# Reshaping an antibody Fv against a PAS domain S-box protein

The target is a PAS domain S-box protein from an Armatimonadota bacterium.

Target sequence: MDQKYETIIEDYLDPLAEYEQLFRTVFERSQDAVFVSEPDPEGAVIEANPAAAEMHGYSIEEFAKLKTSQLHPIESVHRAKAGLDRMLEGGWVEVEHEHIRKDGSRFPVLYRAGAVQYLGRKVILSFVRDLTSEKRVEDALLQCEMTLASWI

Starting Fv, numbered sequentially along each chain: VH: EVQLVESGGGLVKPGGSLRLSCAASGFTFSSYWMNWVRQAPGKGLEWVGRIWSKSLNYPTDYAAPVKGRFTISRDDSKNTLYLQMNSLKSEDTAVYYCTTAEEDDDSFDPFAYWGQGTLVTVSS VL: QSVLTQPPSVSGAPGQRVTISCTGSSSNIGGGNYVYWYQQLPGTAPKLIIYGNDKRASGVPDRFSASKSGPSASLAITGLQAEDEADYYCQSYDSAHFYVAVFGTGTKVTVL

Backbone model:
């Protein structure tokens, strides 16, 4: 049992396979939206976690067929282009703008992204956080502060 | 005052070519995306295509019926938009309008300003 | 090639209200891009009258109003006047095709 079993365990637990399993678990179980896309303005989605799809109101299968340009309105095209240019120059971007859910509703997001190497080519790795709750709280606090200032 | 003036329309046979121009004034041309919209006689408006501004490095987009036959270009030093039309068909007969708005992150009025149009007739 | 559907014509007497529907799909009006409205008087170029779903362009009377709901939009003209006799077009963008612009089929408003 002991020596043969330990040898089988060691051969079975390939370090590269363990890193891949850990990465896959983090990617799939993360509550943060994460996806990988082509490094162009249309930005075809290559891979996405379940949180990215759920946040935008898609199934994972539907989201994997999207282009990132479908996630924001035409008004965001200048910010998207500037961000893409910065990422392709090696920078990491962080911007607040609007995304669009499958049902057409707009919501505020914090978008963070950078260019990384994937299978010998550049791709864009993106993280998205839904700011709907934060903006609602921030607006309520601002309204309260303005009301108090008017009483003083 | 914003002005857009189209020119270069006329009669052309099927399979022929024609080049339209749109002279612009009253705004910073290089900051504006430019579009062509056409209207066949007695018919509705149809978007033909666009060219984005200098800030996006001038990409172009085309409606399916004209893709591969029409080419949109611009010369910011001359404040002029162009439409090169090749392999013309009778269904390309229309008044061609140039139209624009400023490209701005905060607002986006895609067809705020229009020229008077120039007529293209494709007939044997 | 996508198109937004409008009734071919509507009519009303002076002072009445008319409405013009504009029906699209989930990839255009329902896809989160704004709806715009244009007025085209006979023999003239189109003129922007509504932007951002419901905002009047500069100089447009407040008897023009518009709204959007799901994949559909509507333009209303109250207090109809003779000068409102024109063709009206809605317009939006198709999100699935990198913001290809799509126009409505057009509606002729006739003042009786």
């Amino acid at each position: 049992m002991d020596q043969k079993y330990e040898t089988i365990i060691e051969d079975y637990l390939d370090p590269l396979a363990e890193y891949e399993q850990l990465f896959r678990t983090v990617f799939e179980r993360s509550q943060d939206a994460v996806f990988v896309s082509e490094p162009d303005p249309e930005g075809a989605v290559i891979e996405a976690n379940p949180a990215a799809a759920e946040m935008h109101g898609y199934s994972i299968e539907e989201f994997a067929k999207l282009k990132t340009s479908q996630l924001h309105p035409i008004e965001s095209v200048h910010r998207a282009k500037a961000g893409l240019d910065r990422m392709l120059e090696g920078g990491w971007v962080e911007v607040e703008h609007e995304h669009i859910r499958k049902d057409g509703s707009r919501f505020p997001v914090l978008y963070r992204a950078g260019a990384v190497q994937y299978l010998g080519r550049k791709v864009i790795l993106s993280f998205v956080r839904d700011l709907t709750s934060e903006k609602r709280v921030e607006d309520a606090l601002l309204q309260c502060e303005m009301t108090l200032a008017s009483w003083i | 005052e914003v002005q857009l003036v189209e020119s270069g329309g006329g009669l052309v046979k099927p399979g022929g070519s024609l080049r339209l121009s749109c002279a612009a004034s009253g705004f910073t041309f290089s900051s504006y995306w430019m579009n062509w919209v056409r209207q066949a006689p007695g018919k509705g408006l149809e978007w033909v295509g666009r060219i984005w501004s200098k800030s996006l490095n001038y990409p172009t987009d085309y409606a399916a019926p004209v893709k591969g036959r029409f080419t949109i270009s611009r010369d910011d030093s001359k404040n002029t938009l162009y439409l090169q039309m090749n392999s013309l068909k009778s269904e390309d007969t229309a008044v061609y309008y140039c139209t624009t708005a400023e490209e701005d992150d905060d607002s986006f009025d895609p067809f705020a300003y229009w020229g008077q149009g120039t007529l293209v007739t494709v007939s044997s | 090639q996508s198109v937004l559907t409008q009734p071919p014509s509507v009519s009303g007497a002076p002072g009445q209200r008319v409405t013009i529907s504009c029906t699209g799909s989930s990839s255009n009006i329902g896809g989160g891009n704004y709806v715009y409205w244009y007025q085209q008087l006979p023999g003239t170029a189109p003129k922007l009258i509504i932007y951002g779903n419901d905002k009047r362009a500069s100089g447009v009377p407040d008897r023009f109003s518009a709204s959007k709901s799901g994949p559909s939009a509507s333009l209303a003209i109250t207090g109809l006047q003779a000068e409102d006799e024109a063709d009206y077009y809605c317009q939006s963008y198709d999100s699935a095709h990198f913001y290809v612009a799509v126009f409505g089929t057009g509606t002729k408003v006739t003042v009786l």

All structures and binding outcomes here are predicted by computation, not measured.

## Aromatic side chains around I74 and E75

What follows from heavy-chain F108Y with light-chain Y34D/A96E? F108 rests against target I74 and E75, Y34 lies against E75 and R106 and hydrogen-bonds to R106, and A96 grazes K67 and Q70.

The model rates this candidate far less likely to bind than the start and cannot place it reliably. Trading a ring for a carboxylate near E75 may be costly, but the replacements are not tested separately.

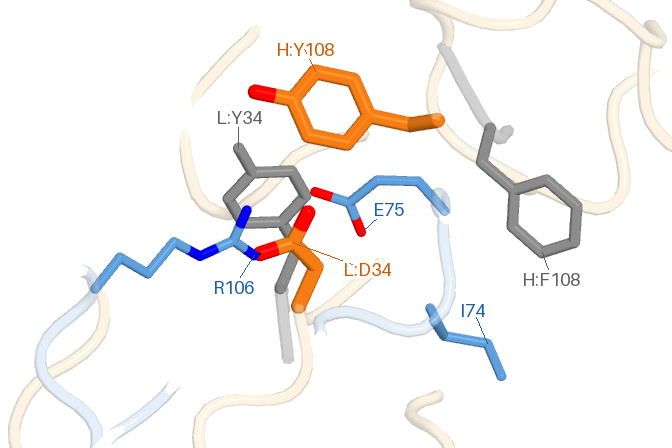
Light-chain Y34D and heavy-chain F108Y near target I74, E75 and R106, with old side chains gray, new ones orange and the target blue. Here and below, any dashes link polar atoms that lie close in one sampled model; the text goes by what most predictions agree on, which may be fewer bonds.

How does light-chain Y34F/Y93F/Y99F fare? Y34 bonds to target R106 and Y93 touches I74. Y99 covers S69, P73 and I74 while hydrogen-bonding to H72 and the backbone of S69 and H72.

Binding is predicted to be more likely, and this becomes the current lead. The hydrogen bonds at 34 and 99 disappear, and heavy-chain E103 loses H78, but the rings keep their packing, with F99 also lying against H72 and V77. Together, these sites seem to value nonpolar surface over hydroxyls.

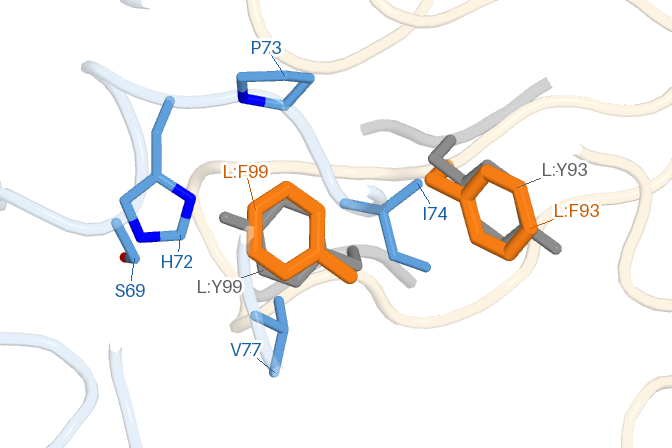
Light-chain Y99F and Y93F beside target S69, H72, P73, I74 and V77.

What about heavy-chain F108Y with light-chain F34E/F99N? The outgoing rings cover target I74 and E75 (F108), E75 and R106 (F34), and the patch from S69 to V77 (F99).

Predicted binding becomes far less likely, with no dependable placement. Polar replacements probably cover these surfaces poorly, though no single one can be blamed.

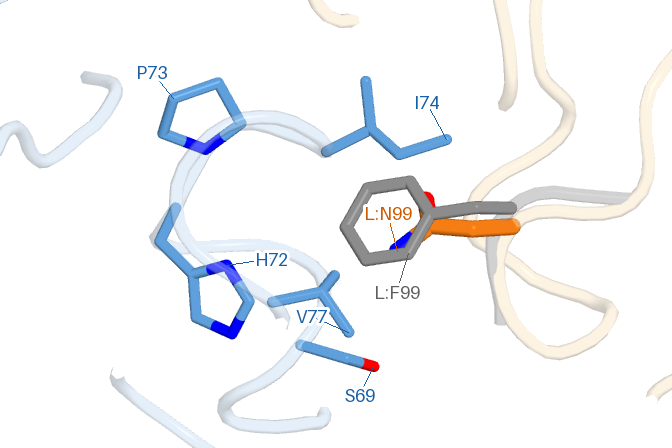
Light-chain F99N, overlaid on the earlier pose, with target S69, H72, P73, I74 and V77.

## Light-chain loops near Q70 and R106

Consider heavy-chain P59V with light-chain G32I/F98L: which way does it go? P59 has no lasting target contact, G32 hydrogen-bonds through its backbone to target R106, and F98 leans on P41, E42 and S69.

By the model, it is far less likely to bind, and its position is unresolved. Isoleucine may crowd the space glycine leaves open, or leucine may cover too little at 98.

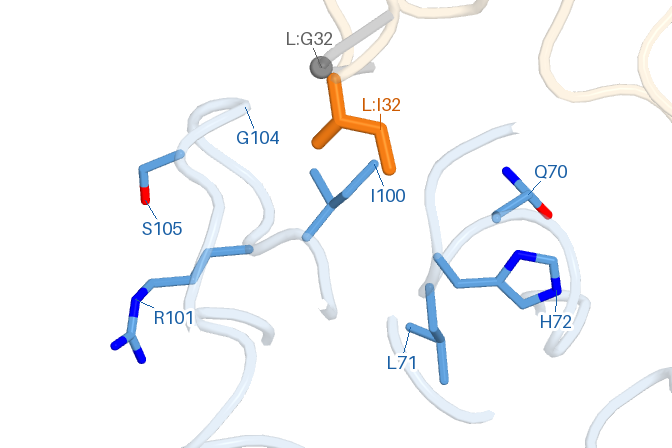
Light-chain G32I, overlaid on the earlier pose, near target Q70, L71, I100 and G104.

What is the effect of heavy-chain W33F with light-chain G32N/S95K? W33 touches target I74, G32 holds R106 through its backbone, and S95 sits against Q70.

The predicted chance of binding falls sharply, and no trustworthy complex emerges. A smaller ring on I74 and the loss of glycine are both plausible causes.

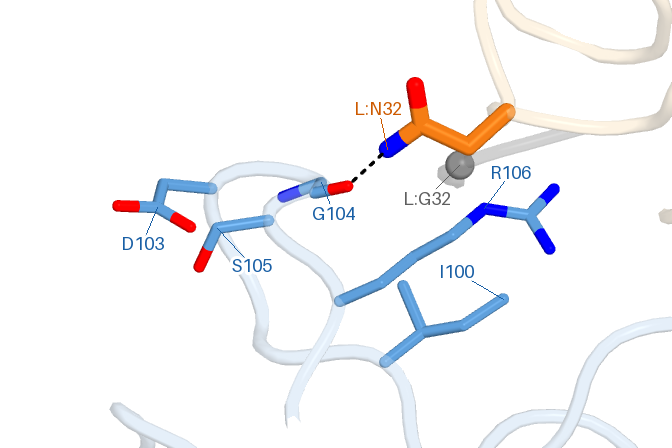
Light-chain G32N near target I100, D103, G104 and R106.

What happens with light-chain S95R alone? The short serine in CDR-L3 reaches only target Q70.

This candidate is more likely to bind, by the model, and becomes the current lead. R95 lies along I100 and hydrogen-bonds to Y58 and the backbone of Q70, I100 and R101. Its length and branched, hydrogen-donating tip probably let it bridge the Q70 helix and the I100 strand.

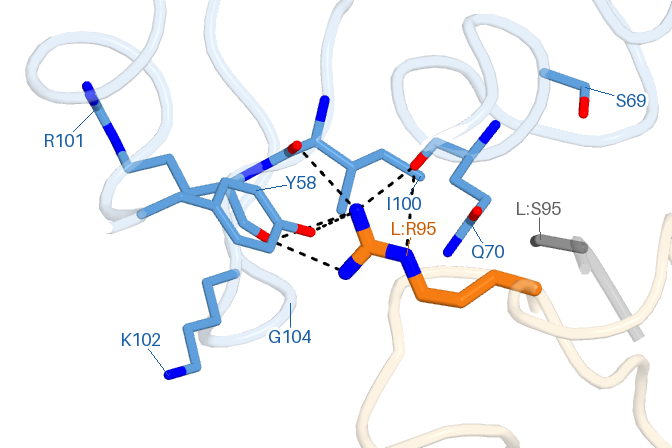
Light-chain S95R among target Y58, Q70, I100 and R101.

## The central patch and CDR-H3

Where does heavy-chain L56I with light-chain F93Y/F99A land? L56 meets target K81, F93 meets I74, and F99 spans S69, H72, P73, I74 and V77.

It is far less likely to bind in the model, which finds no convincing pose. Alanine's lost coverage is the natural suspect, since the starting design docks with tyrosine at 93, but this is inference.

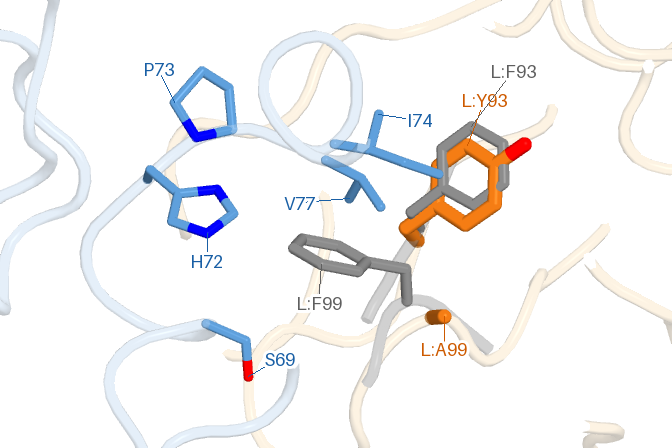
Light-chain F99A and F93Y, overlaid on the earlier pose, with target S69, H72, P73, I74 and V77.

And heavy-chain D105Q with light-chain G32F/F99Y? D105 makes no persistent contact, G32 bonds to target R106, and F99 covers the patch around P73.

The model makes binding far less likely and leaves the placement uncertain. Tyrosine at 99 is compatible with the starting pose, so suspicion falls more on the bulky ring at 32.

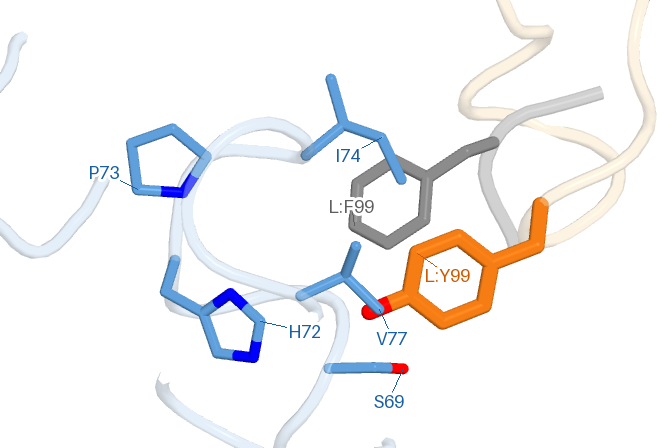
Light-chain F99Y beside target S69, H72, P73, I74 and V77.

What comes of heavy-chain D109H/A112Q with light-chain V100A? These residues lie in CDR-H3 and CDR-L3, and none consistently touches the target.

The model judges the candidate more likely to bind, making it the current lead. The new side chains form no lasting contacts either, so contacts do not explain the gain. An effect on loop shape or charge is possible.

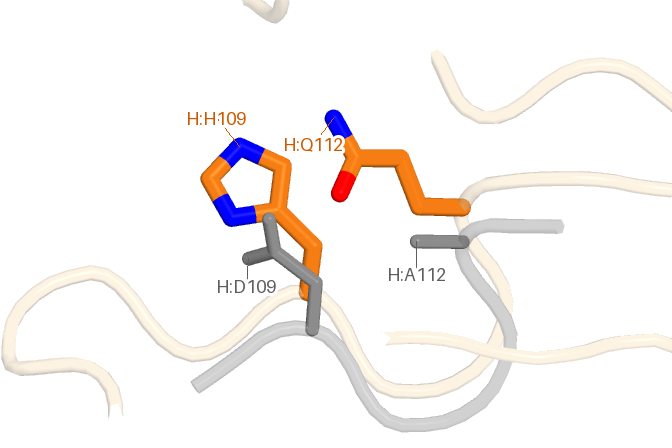
Heavy-chain D109H and A112Q, with no target residue close enough to draw.

## The flanks at H78 and I100

How does the model treat heavy-chain S53D with light-chain F34L/R95Y? S53 brushes target H78, F34 lies against E75 and R106, and R95 links Q70 with I100 and R101.

Binding looks far less likely, and no pose is credible. Tyrosine probably cannot reproduce arginine's backbone bonds, although the other replacements may contribute.

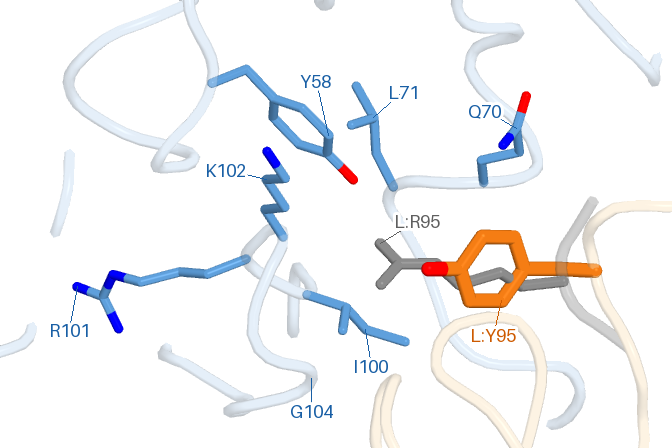
Light-chain R95Y, overlaid on the earlier pose, near target Y58, Q70, I100 and R101.

What does heavy-chain L56E do by itself? This CDR-H2 leucine nestles against target H78 and K81.

The candidate is predicted to be far less likely to bind. E56 hydrogen-bonds to H78, and heavy-chain D105 gains contacts with H78 and the R79 backbone. However, heavy-chain W52 and F108 and light-chain N33 all lose I74. The new polar contacts seem to shift the antibody off that central residue.

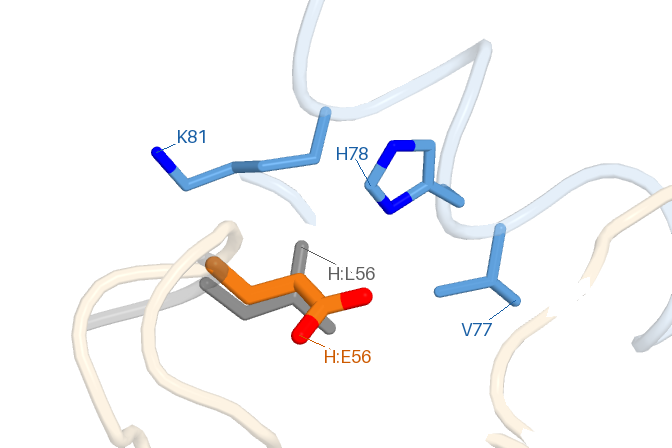
Heavy-chain L56E beside target V77, H78 and K81.

What about light-chain R95W? The arginine rests on target I100 and bonds to the backbone of Q70, I100 and R101.

By the model, binding is far less likely, with no reliable docking. Bulk alone is apparently insufficient: a rigid indole lacks arginine's flexibility and spread of hydrogen-bond donors.

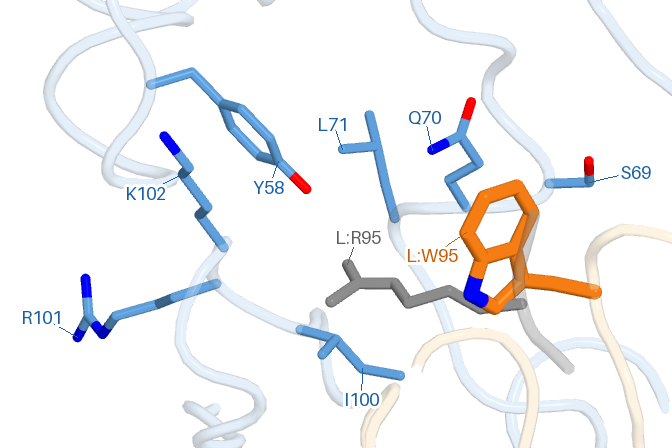
Light-chain R95W near target Y58, Q70, I100 and R101.

How does light-chain R95Q compare? It puts a neutral amide in place of the arginine joining target Q70 to I100 and R101.

The model finds it less likely to bind. Q95 touches Q70 and bonds to its backbone but loses I100 and R101, suggesting that reaching the strand matters.

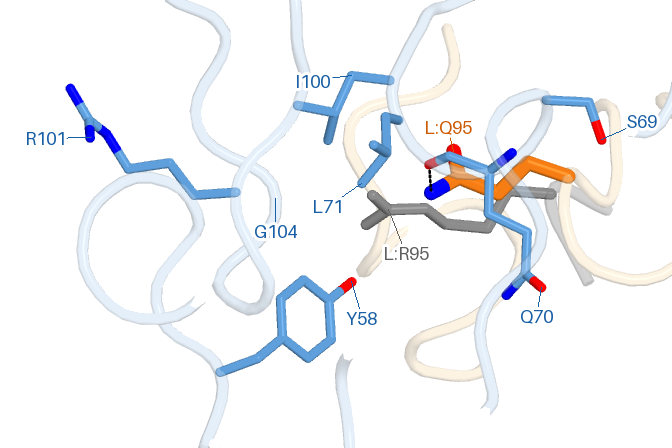
Light-chain R95Q near target Q70, I100 and R101.

What results from light-chain G30D? This CDR-L1 glycine only skims target D103 and G104.

The candidate is about as likely to bind, by the model, and the current lead stays. D30 skims the same residues, so this rim position seems to tolerate a charge without benefiting.

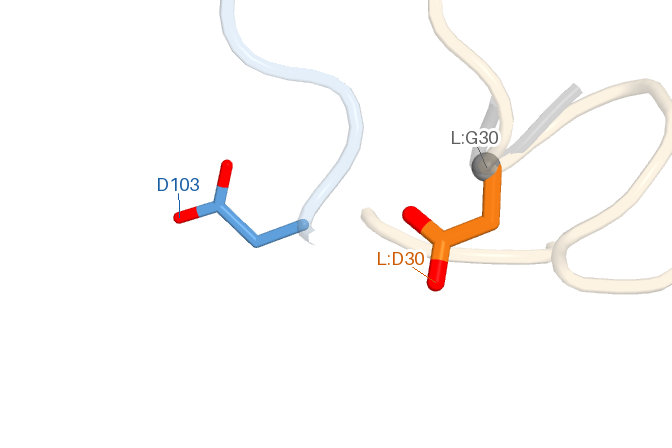
Light-chain G30D near target D103.

What is predicted for heavy-chain D104S/F108K with light-chain R95N? D104 touches target H78, F108 covers I74 and E75, and R95 bridges Q70 to I100 and R101.

Binding is less likely in the model. S104 loses its hold, K108 merely grazes E75, and N95 touches only Q70, while heavy-chain S55 settles against H78. The losses probably outweigh that gain, in unknown shares.

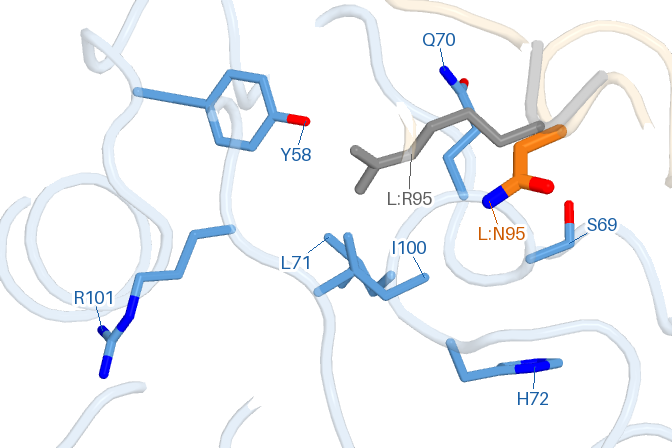
Light-chain R95N near target Q70, I100 and R101.

## What this target wants

The best design carries heavy-chain D109H/A112Q and light-chain Y34F/Y93F/S95R/Y99F/V100A. By the model, it is far more likely to bind than the start, and its interface is confidently predicted.

Final sequence: VH: EVQLVESGGGLVKPGGSLRLSCAASGFTFSSYWMNWVRQAPGKGLEWVGRIWSKSLNYPTDYAAPVKGRFTISRDDSKNTLYLQMNSLKSEDTAVYYCTTAEEDDDSFHPFQYWGQGTLVTVSS VL: QSVLTQPPSVSGAPGQRVTISCTGSSSNIGGGNFVYWYQQLPGTAPKLIIYGNDKRASGVPDRFSASKSGPSASLAITGLQAEDEADYYCQSFDRAHFFAAVFGTGTKVTVL

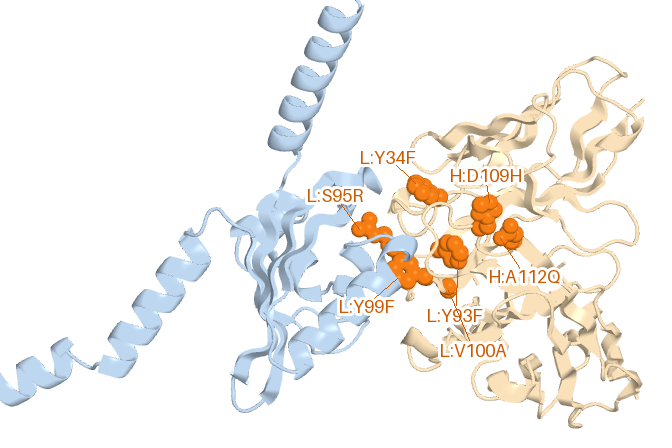
The final complex, with the target pale blue, the binder pale orange and side chains that differ from the start as orange spheres.

The predictions favor an aromatic enclosure around target I74: heavy-chain W33, W52 and F108 with light-chain F93 and F99. Light-chain F34 covers E75 and R106, F98 covers P41, E42 and S69, and N33 bonds to the I74 backbone. The preference for phenylalanine at light-chain 34, 93 and 99 rests on their joint replacement.

Single replacements give the firmest guidance. Light-chain 95 favors arginine, whose reach to the I100 and R101 backbone is unmatched by serine, glutamine or tryptophan. Heavy-chain 56 favors leucine over glutamate against H78 and K81, while heavy-chain S55 and E103 supply hydrogen bonds to H78.

The predictions also favor keeping light-chain G32, though it is never replaced alone. They argue against shrinking the central rings, swapping them for charged side chains, or adding polar contacts at the expense of I74.